# Substitutions in a minibinder against thiamine-monophosphate kinase

The target is thiamine-monophosphate kinase from Micrococcaceae.

Target sequence: MGTVSGLGEAAIIASINRAFAPNASSAGSVNSAVQGPDEARGRGAVLVGNGDDAAVLAANARLVLTMDTSVEGQDFMQAWPSGVETSPRLLGFKCAAQNLSDINAMGGRARFLLMSLSLSKNVAASWPSEFAAGMRDACEVLGAEGVELLGGDVSAAEAISITITAVGELDSKARPIVRNAARPGDQLYIAGRLPGTSGTALNRLLDSRTQQEPSLEHMPRQHAQPDEDELARALEAHFMPTPPLELGPALAAAGHRIAGIDVSDGLVRDATRIAEASGVDMVLDEAAIERMAAQLGQAWALQSAEARHNVLYGGEEFNLLFTVPAGTELPQLPGVSIVRIGEVTQLNQAGRQSGIYLEGQRLDENLGFDHYSTDKP

Starting binder sequence: PSKEERLKHAKRQLKKVHVLYSDRIEQVINQFRRSPGPKSEEAKKELLERLLKIYELKIESIEEVIRNL

Predicted structure:
């Protein structure tokens, strides 16, 4: 219909705020001075909300902050090779889930978002509000219903660029989860859904022969096809990740020494980040990896080598990868699988680069790098 | 996990299914708005009926889980 170039920035921002919080009782409402210092002590309170020059918070908890940028042509595509267009609502879901995952990986509970949105002039007028609705959907699906969008900015650019800042809080007794806390003898776990699900789905979305939804004027096709079910499955798996947002706070509240990261670039690459920050090596459990690969291969009809590759290197999963001391009791949470996948070991030689090992072989952490970069053939 | 926790989880899965399939339906409608014609209308009808059927099956599956909690 119309495009964003036919709207003013204030109208775009208003539509974003309405789509993210459609049931807000009054715009510009503030938590007044009735929230005295004692009432704000146990949780952060919004003193001045969205709609002023800035938001004002009463913070009486340790804050967790993160920022992520997604750029069209680098981190997502507007259109796939098949001609299928990227939904702004599903993109909004993924971008929110990614930011919420970062807070969770530190052991925090997400509370607030800020968004900077750079749009090309030809983007549909509904794009910003659909994106914001997708962010709200992610908060609701992932159990982060209390998250508020406290501010946003919209500008013009040649390509779409999305920057989200997420603000979370640590519970009063929580010990933050950090990359550099792993020690030899610690046990390595991955938590969430089956590793490689998002990467496998991305490969399906990139395969123009299996994901094509052509215009009817361009290509006749069989209409009773399973292709639509497989497309929906791939879209869900890639654009609707399920970081285990209750797990990070539960682990941090237990007070153990925990190293962790969310899996964004692949299991091996992100495990390497923990290992390097901690000055250790890691050995993956062969049986655990093969079990997960067999499950992935069965679920997606993959050859065994591809399934194993996708478990090890598939990106954008946003599972929680973490280490705990041996013997640590782990929480049980509905819908969250927690699987031991290895052990932390002493660095093989002091001063050299940390390694992740499987079956005695050092894995190449770069195999998943730039999987869908436009700069690589 | 308690019955309450399991019910919350199932309701979140229902929401996830609603989001996915309402978005797919809107995308199909928008796609066919760009390609009008009699063949377009027949293919649009078939795709929307397929999506609705899949959606209903997935919703019923989760509702069965809820009924058995």
């Amino acid at each position: 219909m119309g495009t964003v170039s036919g709207l003013g920035e204030a109208a775009i921002i208003a539509s974003i705020n309405r789509a993210f919080a459609p049931n807000a009782s009054s715009a510009g409402s503030v938590n007044s001075a009735v929230q005295g210092p004692d009432e704000a002590r146990g949780r952060g309170a919004v003193l001045v909300g969205n709609g002023d020059d800035a938001a004002v918070l009463a913070a009486n908890a340790r804050l967790v902050l993160t920022m992520d940028t997604s750029v069209e042509g680098q981190d997502f595509m507007q259109a796939w090779p098949s001609g299928v267009e990227t939904s702004p609502r599903l993109l909004g879901f993924k971008c929110a889930a990614q930011n919420l995952s970062d807070i969770n990986a530190m052991g925090g509970r997400a509370r607030f978002l800020l968004m900077s949105l750079s749009l090309s002039k030809n983007v549909a007028a509904s794009w910003p509000s659909e994106f914001a609705a997708g962010m709200r959907d992610a908060c609701e699906v992932l159990g982060a219903e209390g998250v508020e969008l406290l501010g946003g900015d919209v500008s013009a650019a040649e390509a779409i660029s999305i920057t989200i800042t997420a603000v979370g809080e640590l519970d009063s007794k929580a010990r933050p989860i950090v990359r550099n806390a792993a020690r030899p003898g610690d046990q390595l776990y991955i938590a969430g859904r089956l590793p490689g699900t998002s990467g496998t789905a991305l490969n399906r979305l990139l395969d123009s022969r299996t994901q094509q939804e052509p215009s009817l004027e361009h290509m006749p096709r069989q209409h009773a096809q399973p292709d639509e079910d497989e497309l929906a499955r791939a879209l869900e798996a890639h654009f609707m990740p399920t970081p285990p947002l209750e797990l990070g706070p539960a682990l941090a509240a237990a007070g153990h020494r925990i190293a962790g990261i969310d899996v964004s670039d692949g299991l091996v690459r992100d495990a390497t980040r923990i290992a390097e920050a901690s000055g250790v090596d890691m050995v993956l459990d062969e049986a655990a990896i093969e079990r997960m690969a067999a499950q992935l291969g069965q679920a997606w009809a993959l050859q065994s080598a591809e399934a194993r590759h996708n478990v090890l290197y598939g990106g954008e999963e946003f599972n929680l990868l973490f280490t705990v001391p041996a013997g640590t009791e782990l929480p049980q949470l509905p819908g969250v699988s927690i699987v031991r996948i290895g052990e932390v070991t002493q660095l093989n030689q002091a001063g050299r680069q940390s390694g992740i090992y499987l079956e005695g072989q050092r894995l190449d952490e770069n195999l998943g790098f730039d999987h869908y970069s436009t700069d690589k053939p | 996990p308690s019955k309450e926790e399991r019910l919350k989880h199932a309701k979140r899965q229902l929401k996830k299914v609603h989001v996915l399939y309402s978005d797919r339906i809107e995308q199909v409608i928008n796609q066919f708005r760009r390609s009008p014609g009699p063949k377009s209308e027949e293919a649009k009808k078939e795709l929307l009926e397929r999506l609705l059927k899949i959606y209903e099956l997935k919703i019923e599956s989760i509702e069965e889980v809820i009924r058995n909690l």

All structures and binding effects described here are computed predictions, not measurements.

## Trial 1: K16H

The starting design is the first baseline. Its K16, in helix 1, rests against target V141, E236 and M240, forming a salt bridge with E236 and a hydrogen bond to the M240 backbone. It also lies near the like-charged target R193.

Histidine here brings a large predicted loss. H16 keeps the packing and hydrogen-bonds to target E236, but the salt bridge and backbone bond are gone. The binder shifts, and its S22 loses a hydrogen bond to target R89. A shorter, mostly neutral side chain seems unable to replace lysine's polar contacts, at least in this sequence.

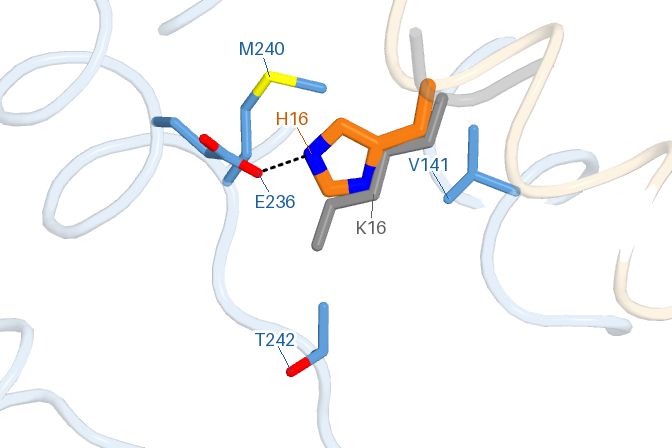
K16H beside target V141, E236, M240 and T242, with the old side chain gray, the new one orange and target residues blue. Only one of the repeated predictions is pictured each time, with dashes for its possible hydrogen bonds; a bond that most other predictions lack is treated as absent in the text.

## Trial 2: L47A

Binder L47, in helix 2, only grazes target E228.

Computed binding goes down sharply, and the variant has no reliable placement on the target. So faint a contact does not explain the result. Leucine may help support the binder's helices in a way that the much smaller alanine cannot.

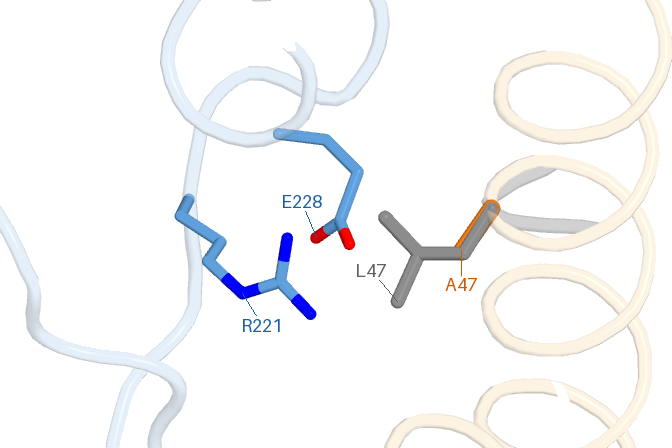
L47A overlaid on the baseline pose, with target R221 and E228.

## Trial 3: E46D

Binder E46, also in helix 2, makes no lasting contact with the target. Aspartate keeps its charge on a side chain one carbon shorter.

The predicted loss is large, and the binding position becomes uncertain. Aspartate is less favorable in helices than glutamate, which could matter, but the contacts offer no explanation.

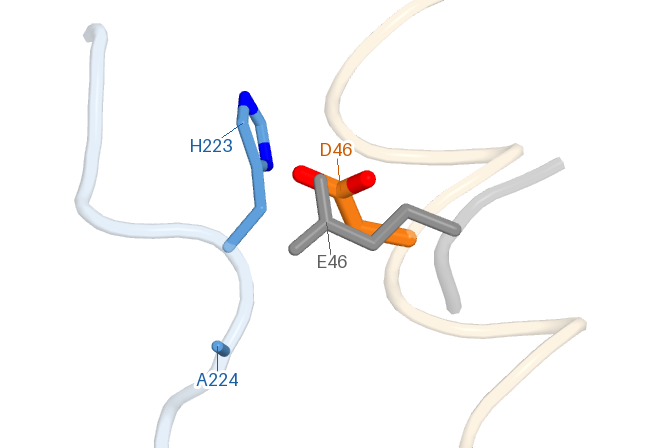
E46D overlaid on the baseline pose, with target H223 and A224.

## Trial 4: S40G/L47W

Binder S40 sits in a loop without a persistent target partner, while L47 brushes target E228.

Computed binding falls far below the baseline, with no dependable model of the complex. Glycine may loosen the loop, or position 47 may suit leucine better than either a small or a very bulky residue. The two effects cannot be separated.

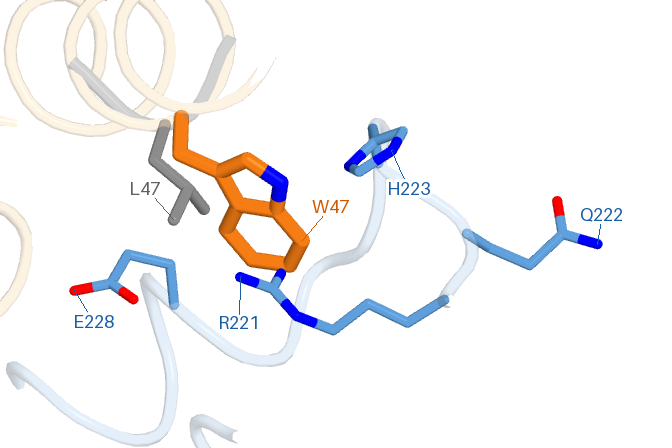
L47W overlaid on the baseline pose, with target R221, Q222, H223 and E228.

## Trial 5: K16H/E46Q

Histidine again replaces binder K16, the partner of target E236 and the M240 backbone. Binder E46, which has no stable target contact, becomes a neutral amide of similar size.

The pair gives a large predicted loss and cannot be placed with confidence. K16H is already damaging on this baseline, so the trial shows only that E46Q fails to rescue it.

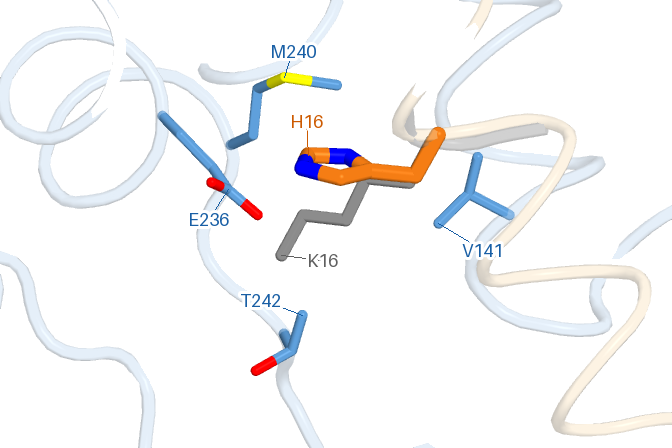
K16H overlaid on the baseline pose, with target V141, E236, M240 and T242.

## Trial 6: E46S

Binder E46, without a regular partner on the target, becomes a small, uncharged serine.

Computed binding drops steeply, and no trustworthy pose emerges. Serine and aspartate differ in charge, but both are shorter than glutamate and poorer helix formers. Reach or helix stability may therefore matter here, though no contact confirms it.

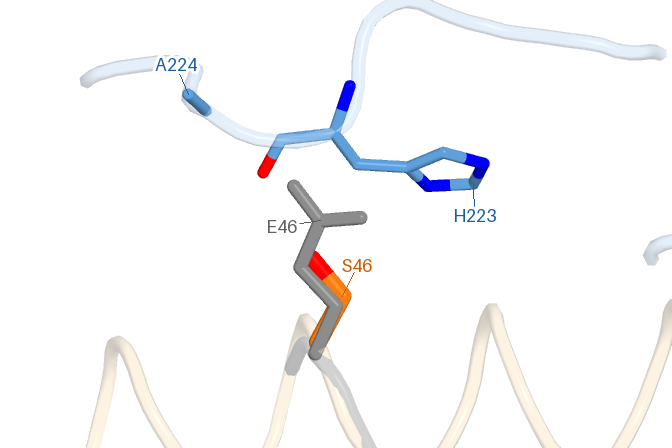
E46S overlaid on the baseline pose, with target H223 and A224.

## Trial 7: L20R/A43V

Binder L20, in helix 1, lies against target A232, E236 and M240. Binder A43, in helix 2, has no consistent target contact.

The result is a large predicted loss, with the binding position unresolved. Arginine may fit poorly against the nonpolar target A232 and M240, even with an acid nearby. The β-branched valine could also strain helix 2, so neither substitution can be blamed alone.

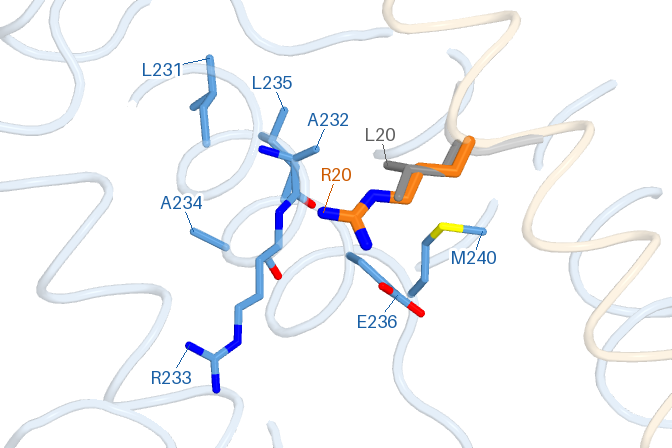
L20R overlaid on the baseline pose, with target residues including A232, L235, E236 and M240.

## Trial 8: R34K/K53T

Binder R34, in helix 1, forms a salt bridge with target E85. Binder K53, in helix 2, has no lasting target contact.

Computed binding goes up, and R34K/K53T becomes the baseline. K34 keeps the salt bridge, and T53 gains no steady partner, but the binder moves. Its R24 trades a salt bridge with target E228 for one with D229 and settles against target L231 and A232. Binder S22 loses its bond to target R89, and binder L51 leaves target E228. The gain may come from this repositioning, since the contacts of the substituted residues do not explain it.

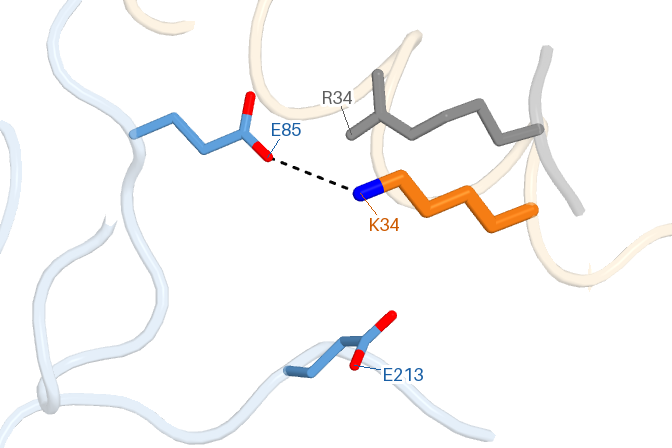
R34K with target E85 and E213.

## Trial 9: Y21A/K39R

Binder Y21, in helix 1, touches target A232, while the binder's loop residue K39 has no regular partner.

Computed binding is about unchanged, and the baseline stays. Neither new residue holds a target contact. In a shifted pose, binder R24 and R50 pair with target E228, and binder K16 reaches target T242. Binder E5, L20 and R24 lose contact with target P334, A232 and D229, respectively. The tyrosine ring appears dispensable in this pairing, perhaps because these changes offset one another.

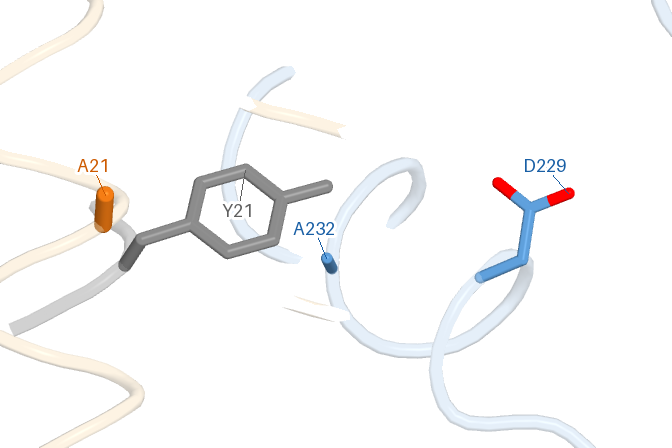
Y21A with target D229 and A232.

## Trial 10: K34R

Binder K34, salt-bridged to target E85, returns to arginine while T53 remains.

There is no appreciable predicted change, so the baseline keeps K34. Arginine makes the same salt bridge, suggesting that either positive side chain serves. This variant differs from the start only by K53T, which points to that substitution as the source of the gain in trial 8.

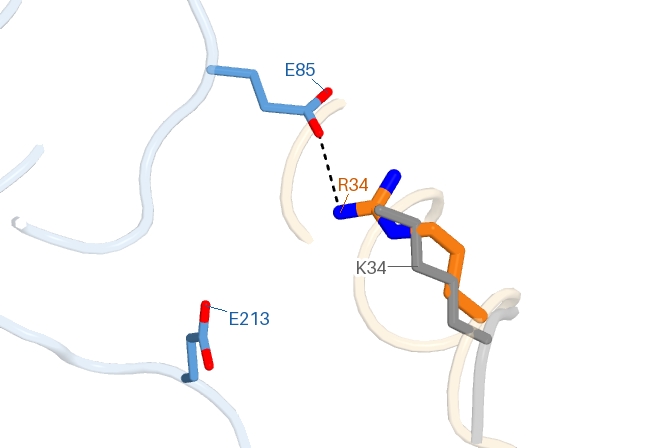
K34R with target E85 and E213.

## Trial 11: K16H/V19I

Binder K16 still touches target V141 and bonds to target E236 and the M240 backbone. One turn along helix 1, V19 sits against target D137 and M240.

Computed binding holds level, and neither substitution is kept. H16 retains the packing and hydrogen-bonds to target E236, while I19 keeps valine's partners. Binder K15 now leans on target E140, losing both its salt bridge to target D137 and its proximity to target R89. The contrast with trial 1 suggests that histidine's cost depends on context. Isoleucine's extra bulk may compensate, or the newer baseline may be more tolerant.

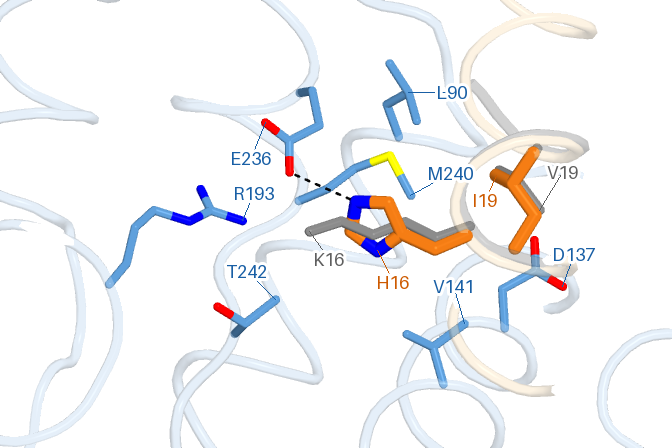
K16H/V19I with target residues including D137, V141, E236 and M240.

## Trial 12: I25F/K34R

Binder I25, in helix 1, has no persistent target contact, and K34 pairs with target E85.

Neither a gain nor a loss is predicted, leaving the baseline in place. R34 keeps the salt bridge, and F25 finds no steady partner. As K34R is neutral alone, the aromatic ring seems to be tolerated without adding to the interface.

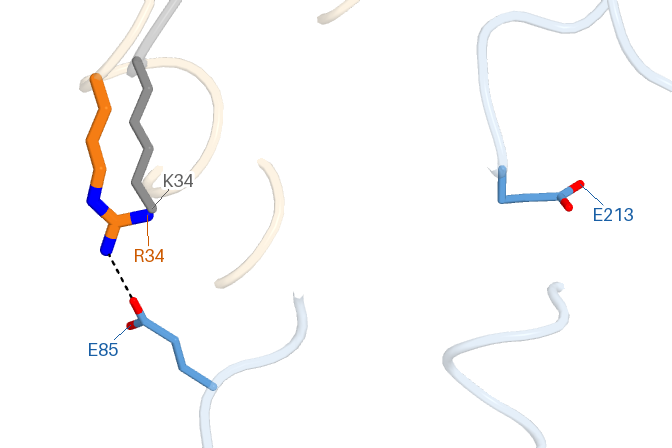
K34R, one of the two substitutions, with target E85 and E213.

## Trial 13: V19W

Binder V19, nestled against target D137 and M240, is replaced by the largest aromatic residue.

Computed binding goes down by a wide margin, and the complex is no longer reliably modelled. Valine fits here, as does isoleucine alongside K16H, so the likely problem is size. An indole ring may keep helix 1 from seating on the target.

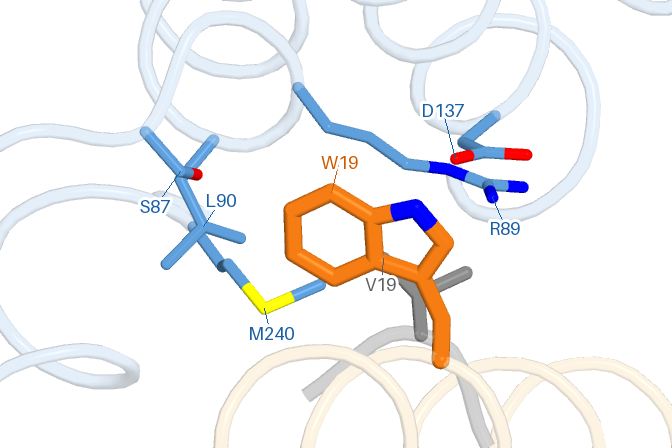
V19W overlaid on the baseline pose, with target S87, R89, L90, D137 and M240.

## Trial 14: I54Y

Binder I54, in helix 2, lies along the acidic target stretch D227, E228 and D229.

Computed binding stays much the same, and I54 is retained. Y54 touches target P226, D227 and E228, while binder L20 loses contact with target A232. This polar surface seems to have room for a larger residue, but the ring exchanges contacts without evident benefit.

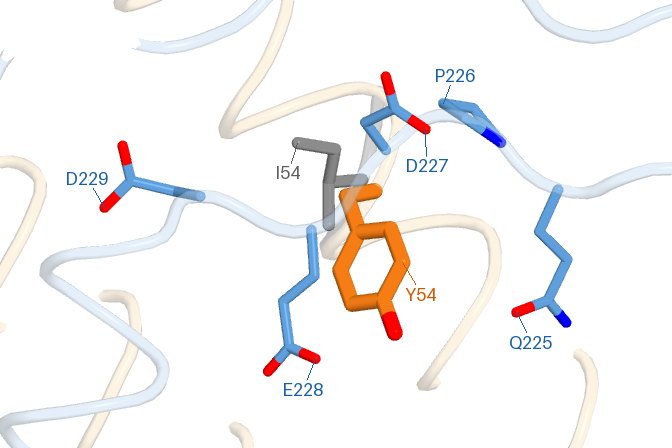
I54Y with target Q225, P226, D227, E228 and D229.

## Trial 15: K15L

Binder K15, in helix 1, forms salt bridges with target D137 and E140 and touches target V141. It also sits close to the positive target R89.

Leucine brings a predicted gain and joins the baseline. L15 gives up the salt bridges and rests against target E140 and V141. As the pose shifts, binder K16 reaches target T242 and binder Q27 meets target S87. Binder R24 switches from target D229 back to E228, and both it and binder L20 leave target A232.

Exposed salt bridges often contribute little because their charges are already well solvated. Nonpolar packing, together with relief of the repulsion from target R89, plausibly outweighs them here.

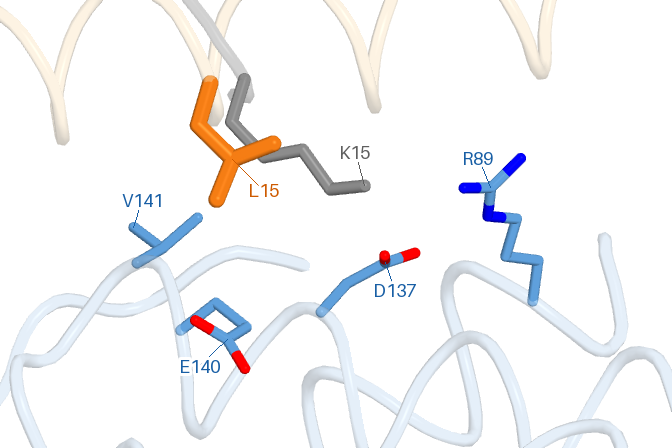
K15L with target R89, D137, E140 and V141.

## The final design and what the target favors

The best design carries K15L/R34K/K53T. It shows a predicted gain over the start, and its interface is modelled with confidence.

Final binder sequence: PSKEERLKHAKRQLLKVHVLYSDRIEQVINQFRKSPGPKSEEAKKELLERLLTIYELKIESIEEVIRNL

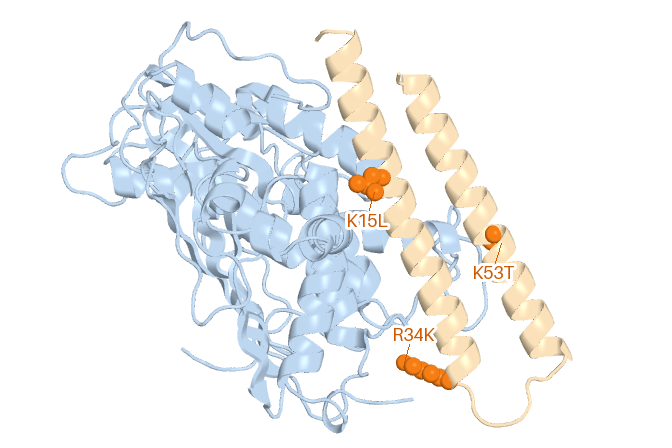
The final complex, with the target pale blue, the binder pale orange and the K15L/R34K/K53T side chains as orange spheres.

The predictions favor an interface carried mainly by helix 1, with moderately sized aliphatic residues at its center. Binder L15 covers target V141, while binder V19 and L20 meet target M240. Lysine is the safer choice at binder position 16, where it engages target E236 and the M240 backbone.

Around this center, positive binder side chains meet target acids: R12 pairs with target E145 and E246, and R24 and R50 with target E228. These positions are not varied, so their value is inferred from the model. Binder position 34 accepts lysine or arginine, although its salt bridge is absent from the final complex.

On helix 2, the predictions favor threonine over lysine at position 53. In the final pose, binder T53, I54 and L57 lie against target E228, and binder E46 hydrogen-bonds to target Q225. Binder positions 21, 25 and 54 appear tolerant of the replacements tried.

The predictions argue against tryptophan at binder position 19, aspartate or serine at 46, and alanine at 47. Histidine at 16 is risky, and leucine is preferred to lysine at 15, near target R89. L20R and L47W also merit caution, though each is seen only alongside another substitution.